A binder for this site has a mixed surface to cover: exposed hydrophobic side chains lie among charged residues, a serine and backbone groups that need hydrogen-bond partners once water is displaced. The target is a phosphopantetheine-binding protein from Actinomycetes. Every structure and binding outcome here comes from computation, not measurement.

Target sequence: MDGTTSTAGNAGTDHNAGAGGTAGTAGPAPAPAPPTSADLRASVSAMIGTPPGEIAGDANLVLLGLGSLEMMRLVNRWRRQGLAIEFRDLAAEPTIDAWTERLASAGAKGSPGAKR

Starting minibinder, 89 residues: SFRELIERLVRVVRRIRNDGELRRVIRRLRRILRSGDPEEELEKAIRYVFDVFRVVLRLVRRGRVDRRTRREIARIIQEFLREVRRASA

Structure prediction before any mutation:
């Protein structure tokens, strides 16, 4: 006997009829959250060893020792998460602040409806 | 231009003695200077320029590269990145 009885939430009497974009794509998916500057600092810290609090938002990450392989892995990971990001654009301005803005913009493009 | 900046980087880096990893990355950059395919080679050039600086930083920590040479290389890399931004606009 498997003892797992946890039932996902609401027995679903709300609306099967949420047709629109979400009915074809299952229930409401949480909006994808692009990485925050804290997420970026943590990722870079893990790759180069600099503590996250010592990475200034405008510091050039290449000059801090972020190598090409590490940057490519970050870009590929974000692409797999659906963010419209190219290596060349991030490499041109390799700072936490620039990446935070670029990734937020890339997430907004995949999410229609938030803009006027 | 990208060619001029890569040539300057190679010239400054060649003053650093006796490191096999640095020599390998410089060899890759020189191959790019011969190729003539800027779109394909630009991404490779960016990757190799990053790797040059990563190796230079390791050599600085080991006392093999003085601070003046590190600053000179960093300036060239910053100019290179500005050109990448212009090409990406």
């Amino acid at each position: 006997m498997d003892g797992t009885t946890s039932t996902a939430g609401n027995a679903g009497t709300d609306h099967n009829a949420g047709a629109g974009g979400t009915a074809g794509t299952a229930g409401p998916a949480p909006a994808p959250a692009p990485p925050t500057s804290a997420d970026l600092r943590a990722s870079v810290s893990a790759m180069i060893g600099t503590p996250p609090g010592e990475i200034a938002g405008d510091a050039n990450l290449v000059l801090l020792g972020l190598g090409s392989l590490e940057m490519m892995r970050l870009v590929n990971r974000w692409r797999r998460q659906g963010l419209a990001i190219e290596f060349r654009d991030l490499a041109a301005e390799p700072t936490i602040d620039a990446w935070t803005e670029r990734l937020a913009s890339a997430g907004a493009k995949g999410s229609p409806g938030a803009k006027r | 231009s990208f060619r001029e900046l890569i040539e300057r980087l190679v010239r400054v880096v060649r003053r650093i003695r006796n490191d096999g990893e640095l020599r390998r990355v410089i060899r890759r950059l020189r191959r790019i200077l011969r190729s003539g395919d800027p779109e394909e080679e630009l991404e490779k050039a960016i990757r190799y320029v990053f790797d040059v600086f990563r190796v230079v930083l390791r050599l600085v920590r080991r006392g093999r590269v003085d601070r003046r040479t590190r600053r000179e290389i960093a300036r060239i890399i910053q100019e290179f990145l500005r050109e990448v931004r212009r090409a990406s606009a």

The binder's third helix lies across target Ser68, Met71 and Phe87, while its fourth meets target Leu63 and the stretch from Ala92 to Pro94. Each variant is made from, and compared with, the best design so far, called the baseline.

The variant combining Phe53 to His and Gln78 to Ala has a predicted affinity far below the baseline. Both original residues rest against target Leu63. His53 keeps that contact and hydrogen-bonds to the target's Val62 backbone, but Ala78 has no stable partner, and binder Ala74 and Leu81 lose contacts too. Lost packing along helix 4 may outweigh the new bond.

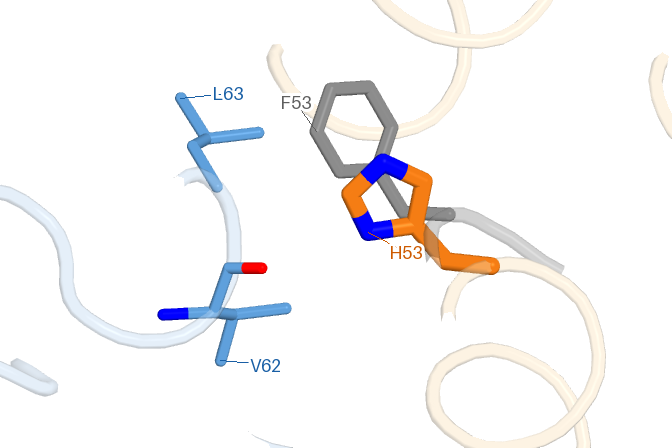
Phe53 to His, with the old side chain gray, the new one orange, and target Val62 and Leu63 blue. Dashes in these pictures mark polar contacts in a single prediction; the description keeps to bonds found in a majority of the models.

The predicted consequence of Arg47 to Met, Phe53 to Gln and Gln78 to Leu is strengthened binding. Met47 retains target Ser68 and Phe87 and adds Met72. Gln53 still touches target Leu63, now bonding to its backbone and reaching Val62, while Leu78 offers Leu63 a nonpolar neighbor. The credit cannot be divided, and all three edits enter the baseline.

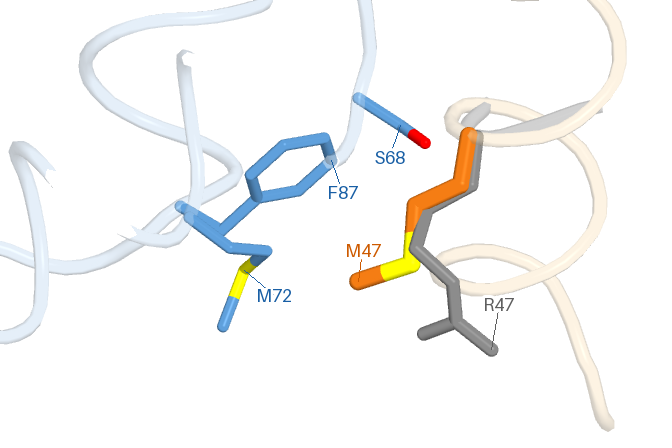
Arg47 to Met beside target Ser68, Met72 and Phe87.

Following Asp51 to Pro, the modelled complex shows severely impaired binding. Aspartate hydrogen-bonds to both the backbone and side chain of target Ser68, whereas proline only grazes it. Proline can form neither bond and may also strain helix 3.

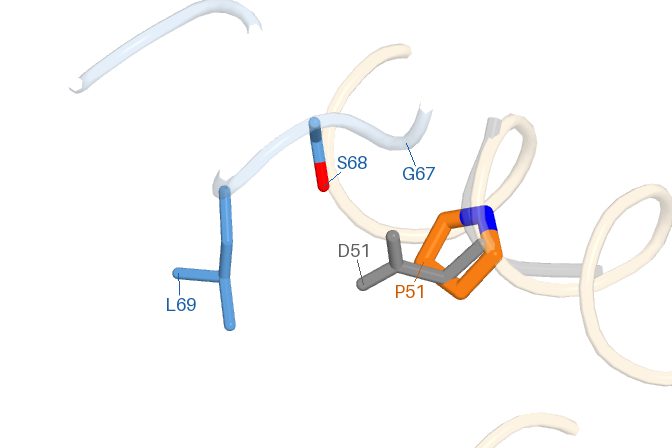
Asp51 to Pro near target Gly67, Ser68 and Leu69.

With Leu42 to Asn and Ile77 to Leu, predicted affinity sinks below the baseline. Leu77 meets target Leu63 more fully than isoleucine does, but Asn42 nearly gives up leucine's contact with target Arg88, and binder Arg85 leaves target Ala92. A short polar residue may cover the target arginine's hydrocarbon stem poorly.

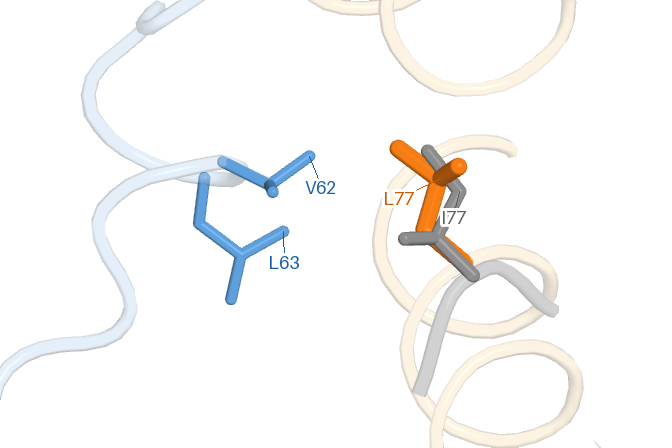
Ile77 to Leu alongside target Val62 and Leu63.

Leu81 to Phe is expected to weaken binding. Leucine touches target Pro94, and the ring adds Val62 and Ala91. These extra contacts do not explain the decline, though the bulkier side chain may crowd the site.

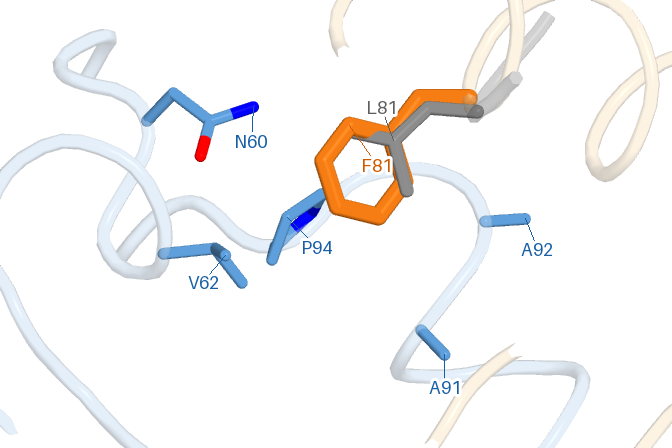
Leu81 to Phe among target Asn60, Val62, Ala91, Ala92 and Pro94.

After Glu43 to Asp, Arg85 to Ala and Ser88 to Val, computed binding is essentially unchanged. Asp43 keeps target Phe87 and gains a salt bridge to target Arg88, which binder Val88 also leans on. Ala85, however, forfeits the salt bridge to target Glu93. Gains and losses may cancel, and the baseline stays.

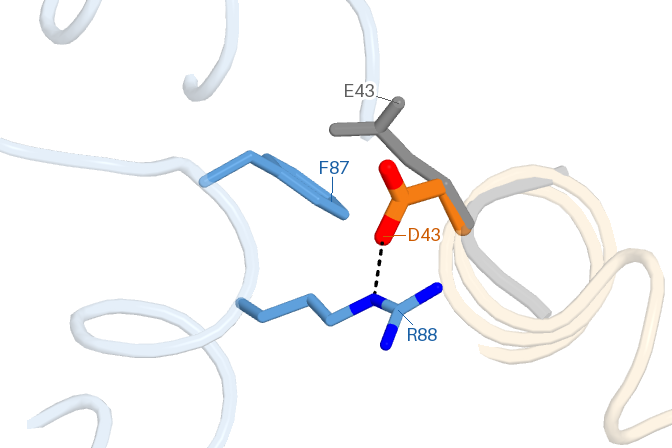
Glu43 to Asp facing target Phe87 and Arg88.

The variant with Met47 to Phe and Asp51 to Phe falls far below the baseline in predicted affinity. Phe47 trades target Met72 and Phe87 for Leu69, and its backbone bonds to target Ser68. Phe51 loses aspartate's hydrogen bonds to that serine, a likely cost shared with the proline variant.

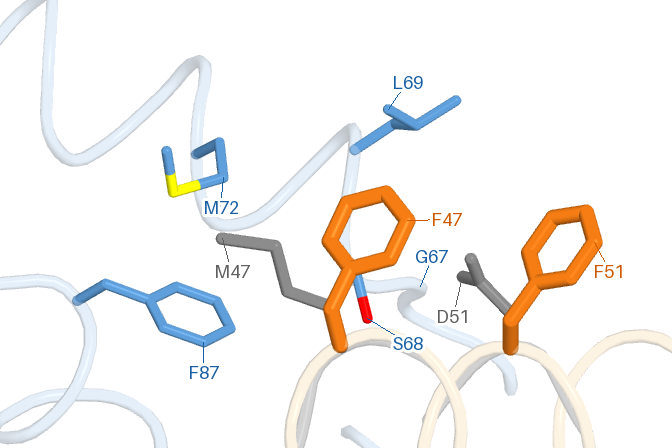
Met47 to Phe and Asp51 to Phe around target Ser68, Leu69, Met72 and Phe87.

The computed result of Leu81 to Lys is greatly weakened binding. No reliable arrangement of the complex emerges, so new contacts cannot be described. Placing a charge where leucine covers target Pro94 is plausibly costly.

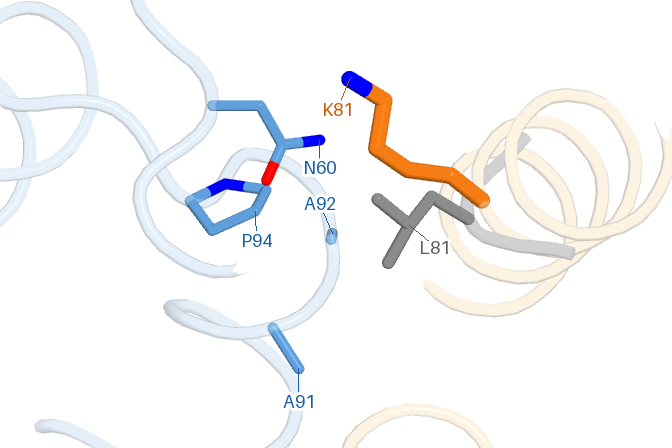
Leu81 to Lys with target Asn60, Ala91, Ala92 and Pro94.

Following Phe50 to Trp and Arg54 to Ala, predicted binding is sharply impaired. Trp50 keeps target Val62, Met71 and Ala91 but exchanges Phe87 for Ser68 and Pro94. Ala54 loses arginine's contact with target Gly67 and its salt bridge to Glu70. The larger ring, the missing arginine or both could be responsible.

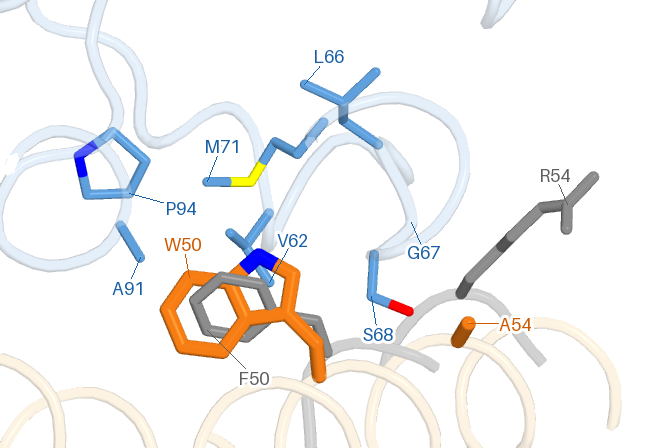
Phe50 to Trp and Arg54 to Ala amid target Val62, Gly67, Ser68, Met71, Ala91 and Pro94.

The Ile46 to Leu variant's predicted affinity stays about level with the baseline. Leucine preserves the contact with target Phe87 and also reaches Ala91. This hydrophobic patch seems to accept either isomer, and isoleucine remains.

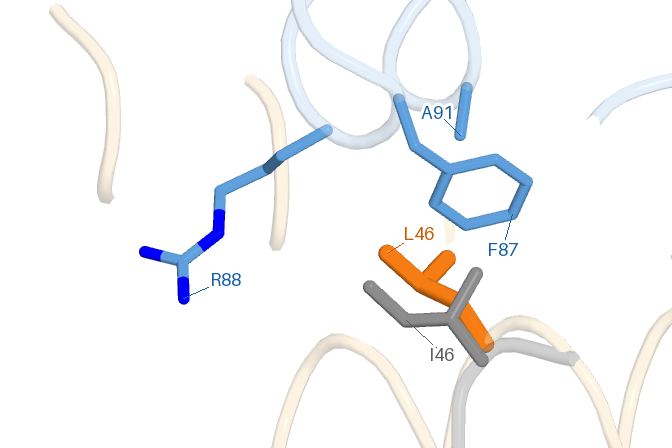
Ile46 to Leu next to target Phe87, Arg88 and Ala91.

Together, Leu42 to Arg and Arg85 to Val bring much weaker predicted binding. The binder cannot be placed with confidence, leaving only the old contacts as clues. Arg42 would put a positive charge beside target Arg88, and Val85 cannot maintain the salt bridge with target Glu93.

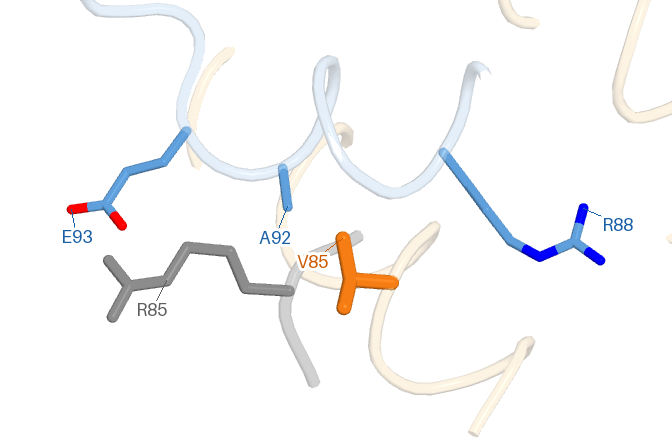
Arg85 to Val near target Arg88, Ala92 and Glu93.

After Gln53 to Val, the modelled complex binds less well. Valine still touches target Val62 but loses both the packing and the backbone hydrogen bond at target Leu63. Binder Leu57 picks up contact with Leu63, apparently without replacing what glutamine's reach and amide provide.

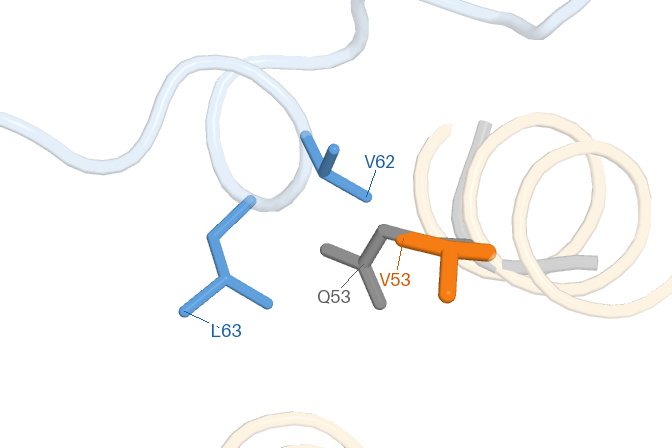
Gln53 to Val beside target Val62 and Leu63.

The Arg85 to Met variant's expected affinity drops below the baseline. Methionine lies against target Glu93 but has no charge to pair with it, and it misses target Ala92. Binder Leu42 also parts from target Arg88. A long side chain alone seems insufficient here.

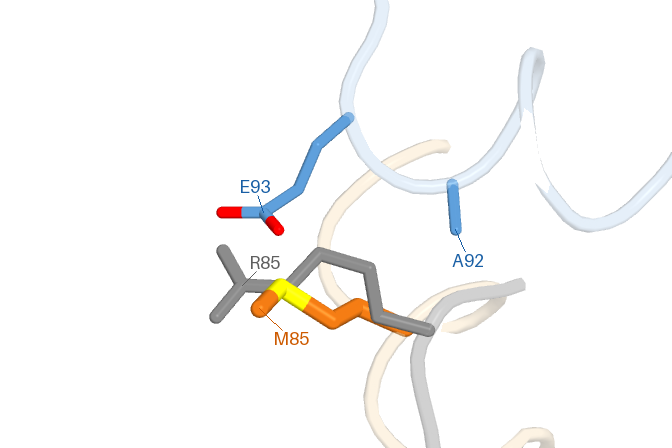
Arg85 to Met opposite target Ala92 and Glu93.

The predicted consequence of Met47 to Tyr is weakened binding. Tyr47 keeps target Ser68 and Met72 and bonds to the serine through its own backbone, but loses target Phe87. Binder Phe50 also leaves Phe87, and binder Asp51 loses its bonds to Ser68, suggesting that the ring disturbs its neighbors.

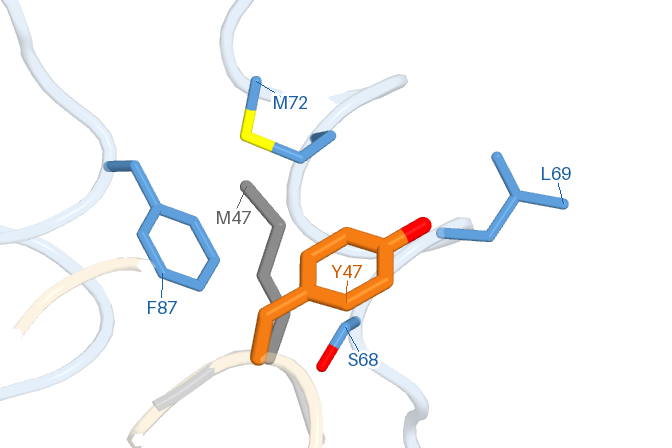
Met47 to Tyr with target Ser68, Leu69, Met72 and Phe87.

Following Glu43 to Asp on its own, the complex shows improved predicted binding. The shorter acid stays against target Phe87 and forms a salt bridge with target Arg88, probably because its carboxylate is better positioned. The edit joins the baseline. Its earlier companions, Ala85 and Val88, apparently masked this benefit between them.

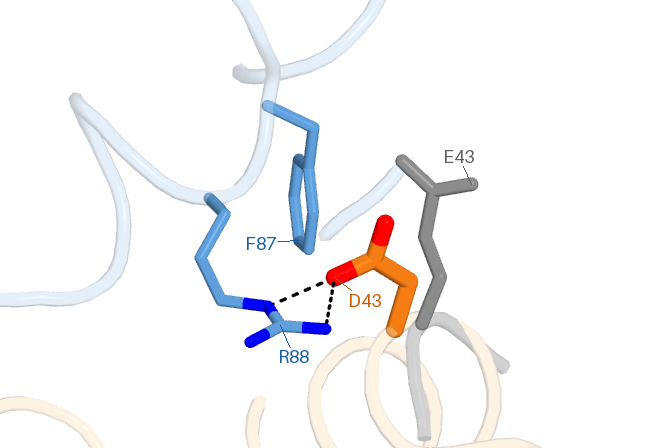
Glu43 to Asp beside target Phe87 and Arg88.

With Arg54 to Glu and Leu57 to Phe, predicted affinity remains close to the baseline. Glu54 keeps the contact with target Gly67 but sits near the like-charged Glu70, while Phe57 extends from target Leu64 to Gly65. Arg54 has no salt bridge in this baseline, which may soften the charge reversal, or the added packing may offset it. Neither edit is kept.

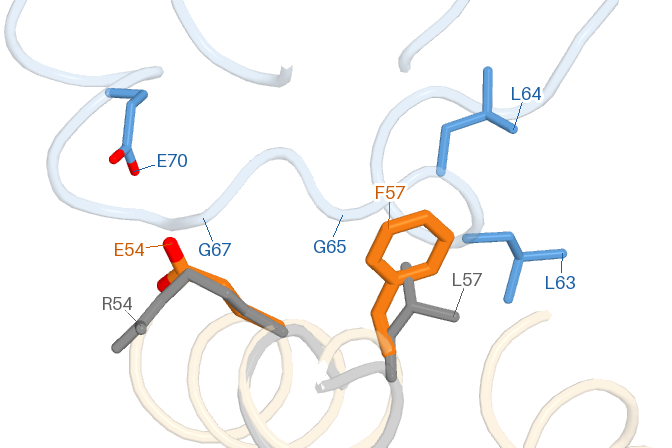
Arg54 to Glu and Leu57 to Phe along target Leu64, Gly65, Gly67 and Glu70.

Ala74 to Glu with Leu81 to Ile yields stronger computed binding. Glu74 reaches target Leu63, which alanine scarcely brushes, presumably using its methylene groups. Ile81 retains target Pro94 and adds Val62 without the bulk of a ring. Although binder Phe50 loses target Phe87, the pair is carried forward, with their separate contributions unknown.

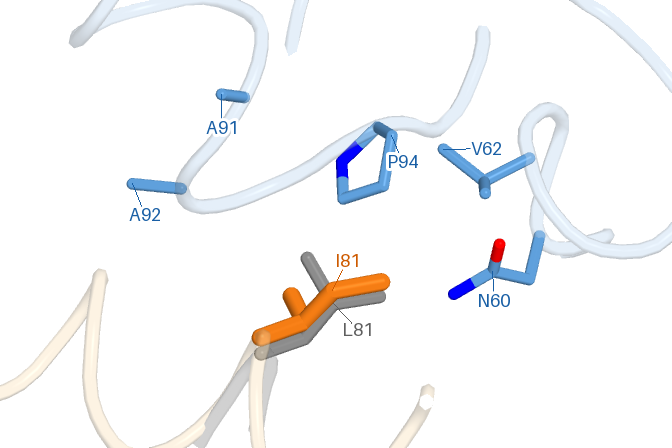
Leu81 to Ile among target Asn60, Val62, Ala91, Ala92 and Pro94.

Following Phe50 to Leu and Leu57 to Met, modelled binding is about the same. Leu50 holds target Val62 and Met71 and swaps Ala91 for Phe87, which binder Asp43 no longer touches. Met57 shifts from target Leu64 to Gly65, while binder Arg61 bonds to the Leu64 backbone. The exchanges appear to balance, and the baseline stands.

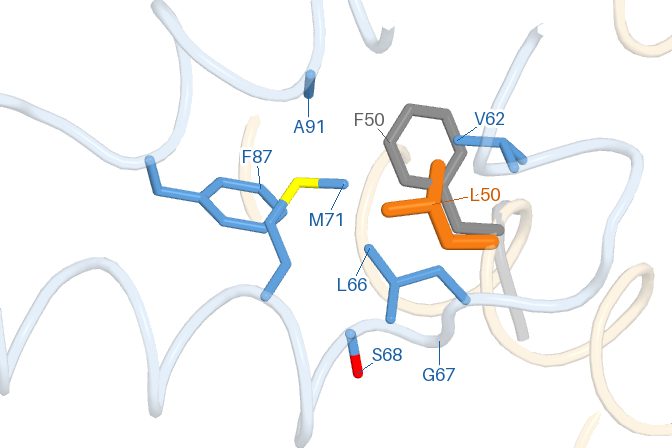
Phe50 to Leu amid target Val62, Met71, Phe87 and Ala91.

The best design carries Glu43 to Asp, Arg47 to Met, Phe53 to Gln, Ala74 to Glu, Gln78 to Leu and Leu81 to Ile. Its interface is confidently modelled, and its predicted binding is far better than that of the starting design.

Final sequence: SFRELIERLVRVVRRIRNDGELRRVIRRLRRILRSGDPEEELDKAIMYVFDVQRVVLRLVRRGRVDRRTRREIERIILEFIREVRRASA

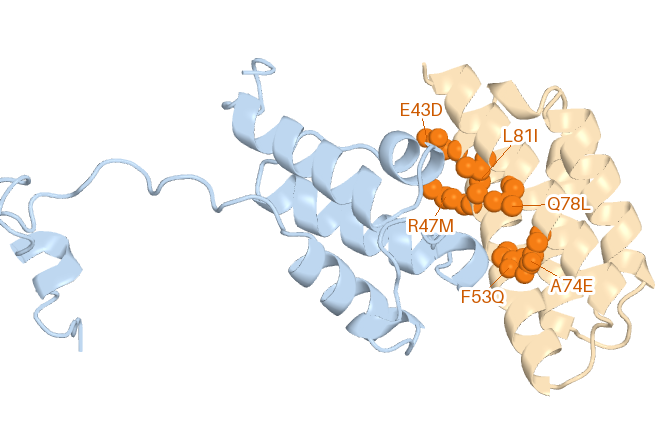
The final complex, with the target pale blue, the binder pale orange, and side chains that differ from the start as orange spheres.

For this target, the predictions favor moderately sized hydrophobic side chains bordered by well-placed polar groups. On binder helix 3, that means Ile or Leu at 46 against target Phe87, flexible Met47 across target Met72 and Phe87, and Phe50 over target Val62 and Met71, where leucine may also serve. On helix 4, Ile81 covers target Val62 and Pro94, while Glu74, Ile77 and Leu78 gather around target Leu63.

The favored polar partners are binder Asp51 for target Ser68 and binder Gln53 for the target's Leu63 backbone. Salt bridges join binder Asp43 to target Arg88, with binder Leu42 packed alongside, and binder Arg85 to target Glu93. Within the binder, the predictions argue against aromatic rings at 47 or 81, lysine at 81, valine at 53, and replacing Asp51 or Arg85. Tryptophan at 50 and polar residues at 42 also look unfavorable, though that evidence comes only from combined edits.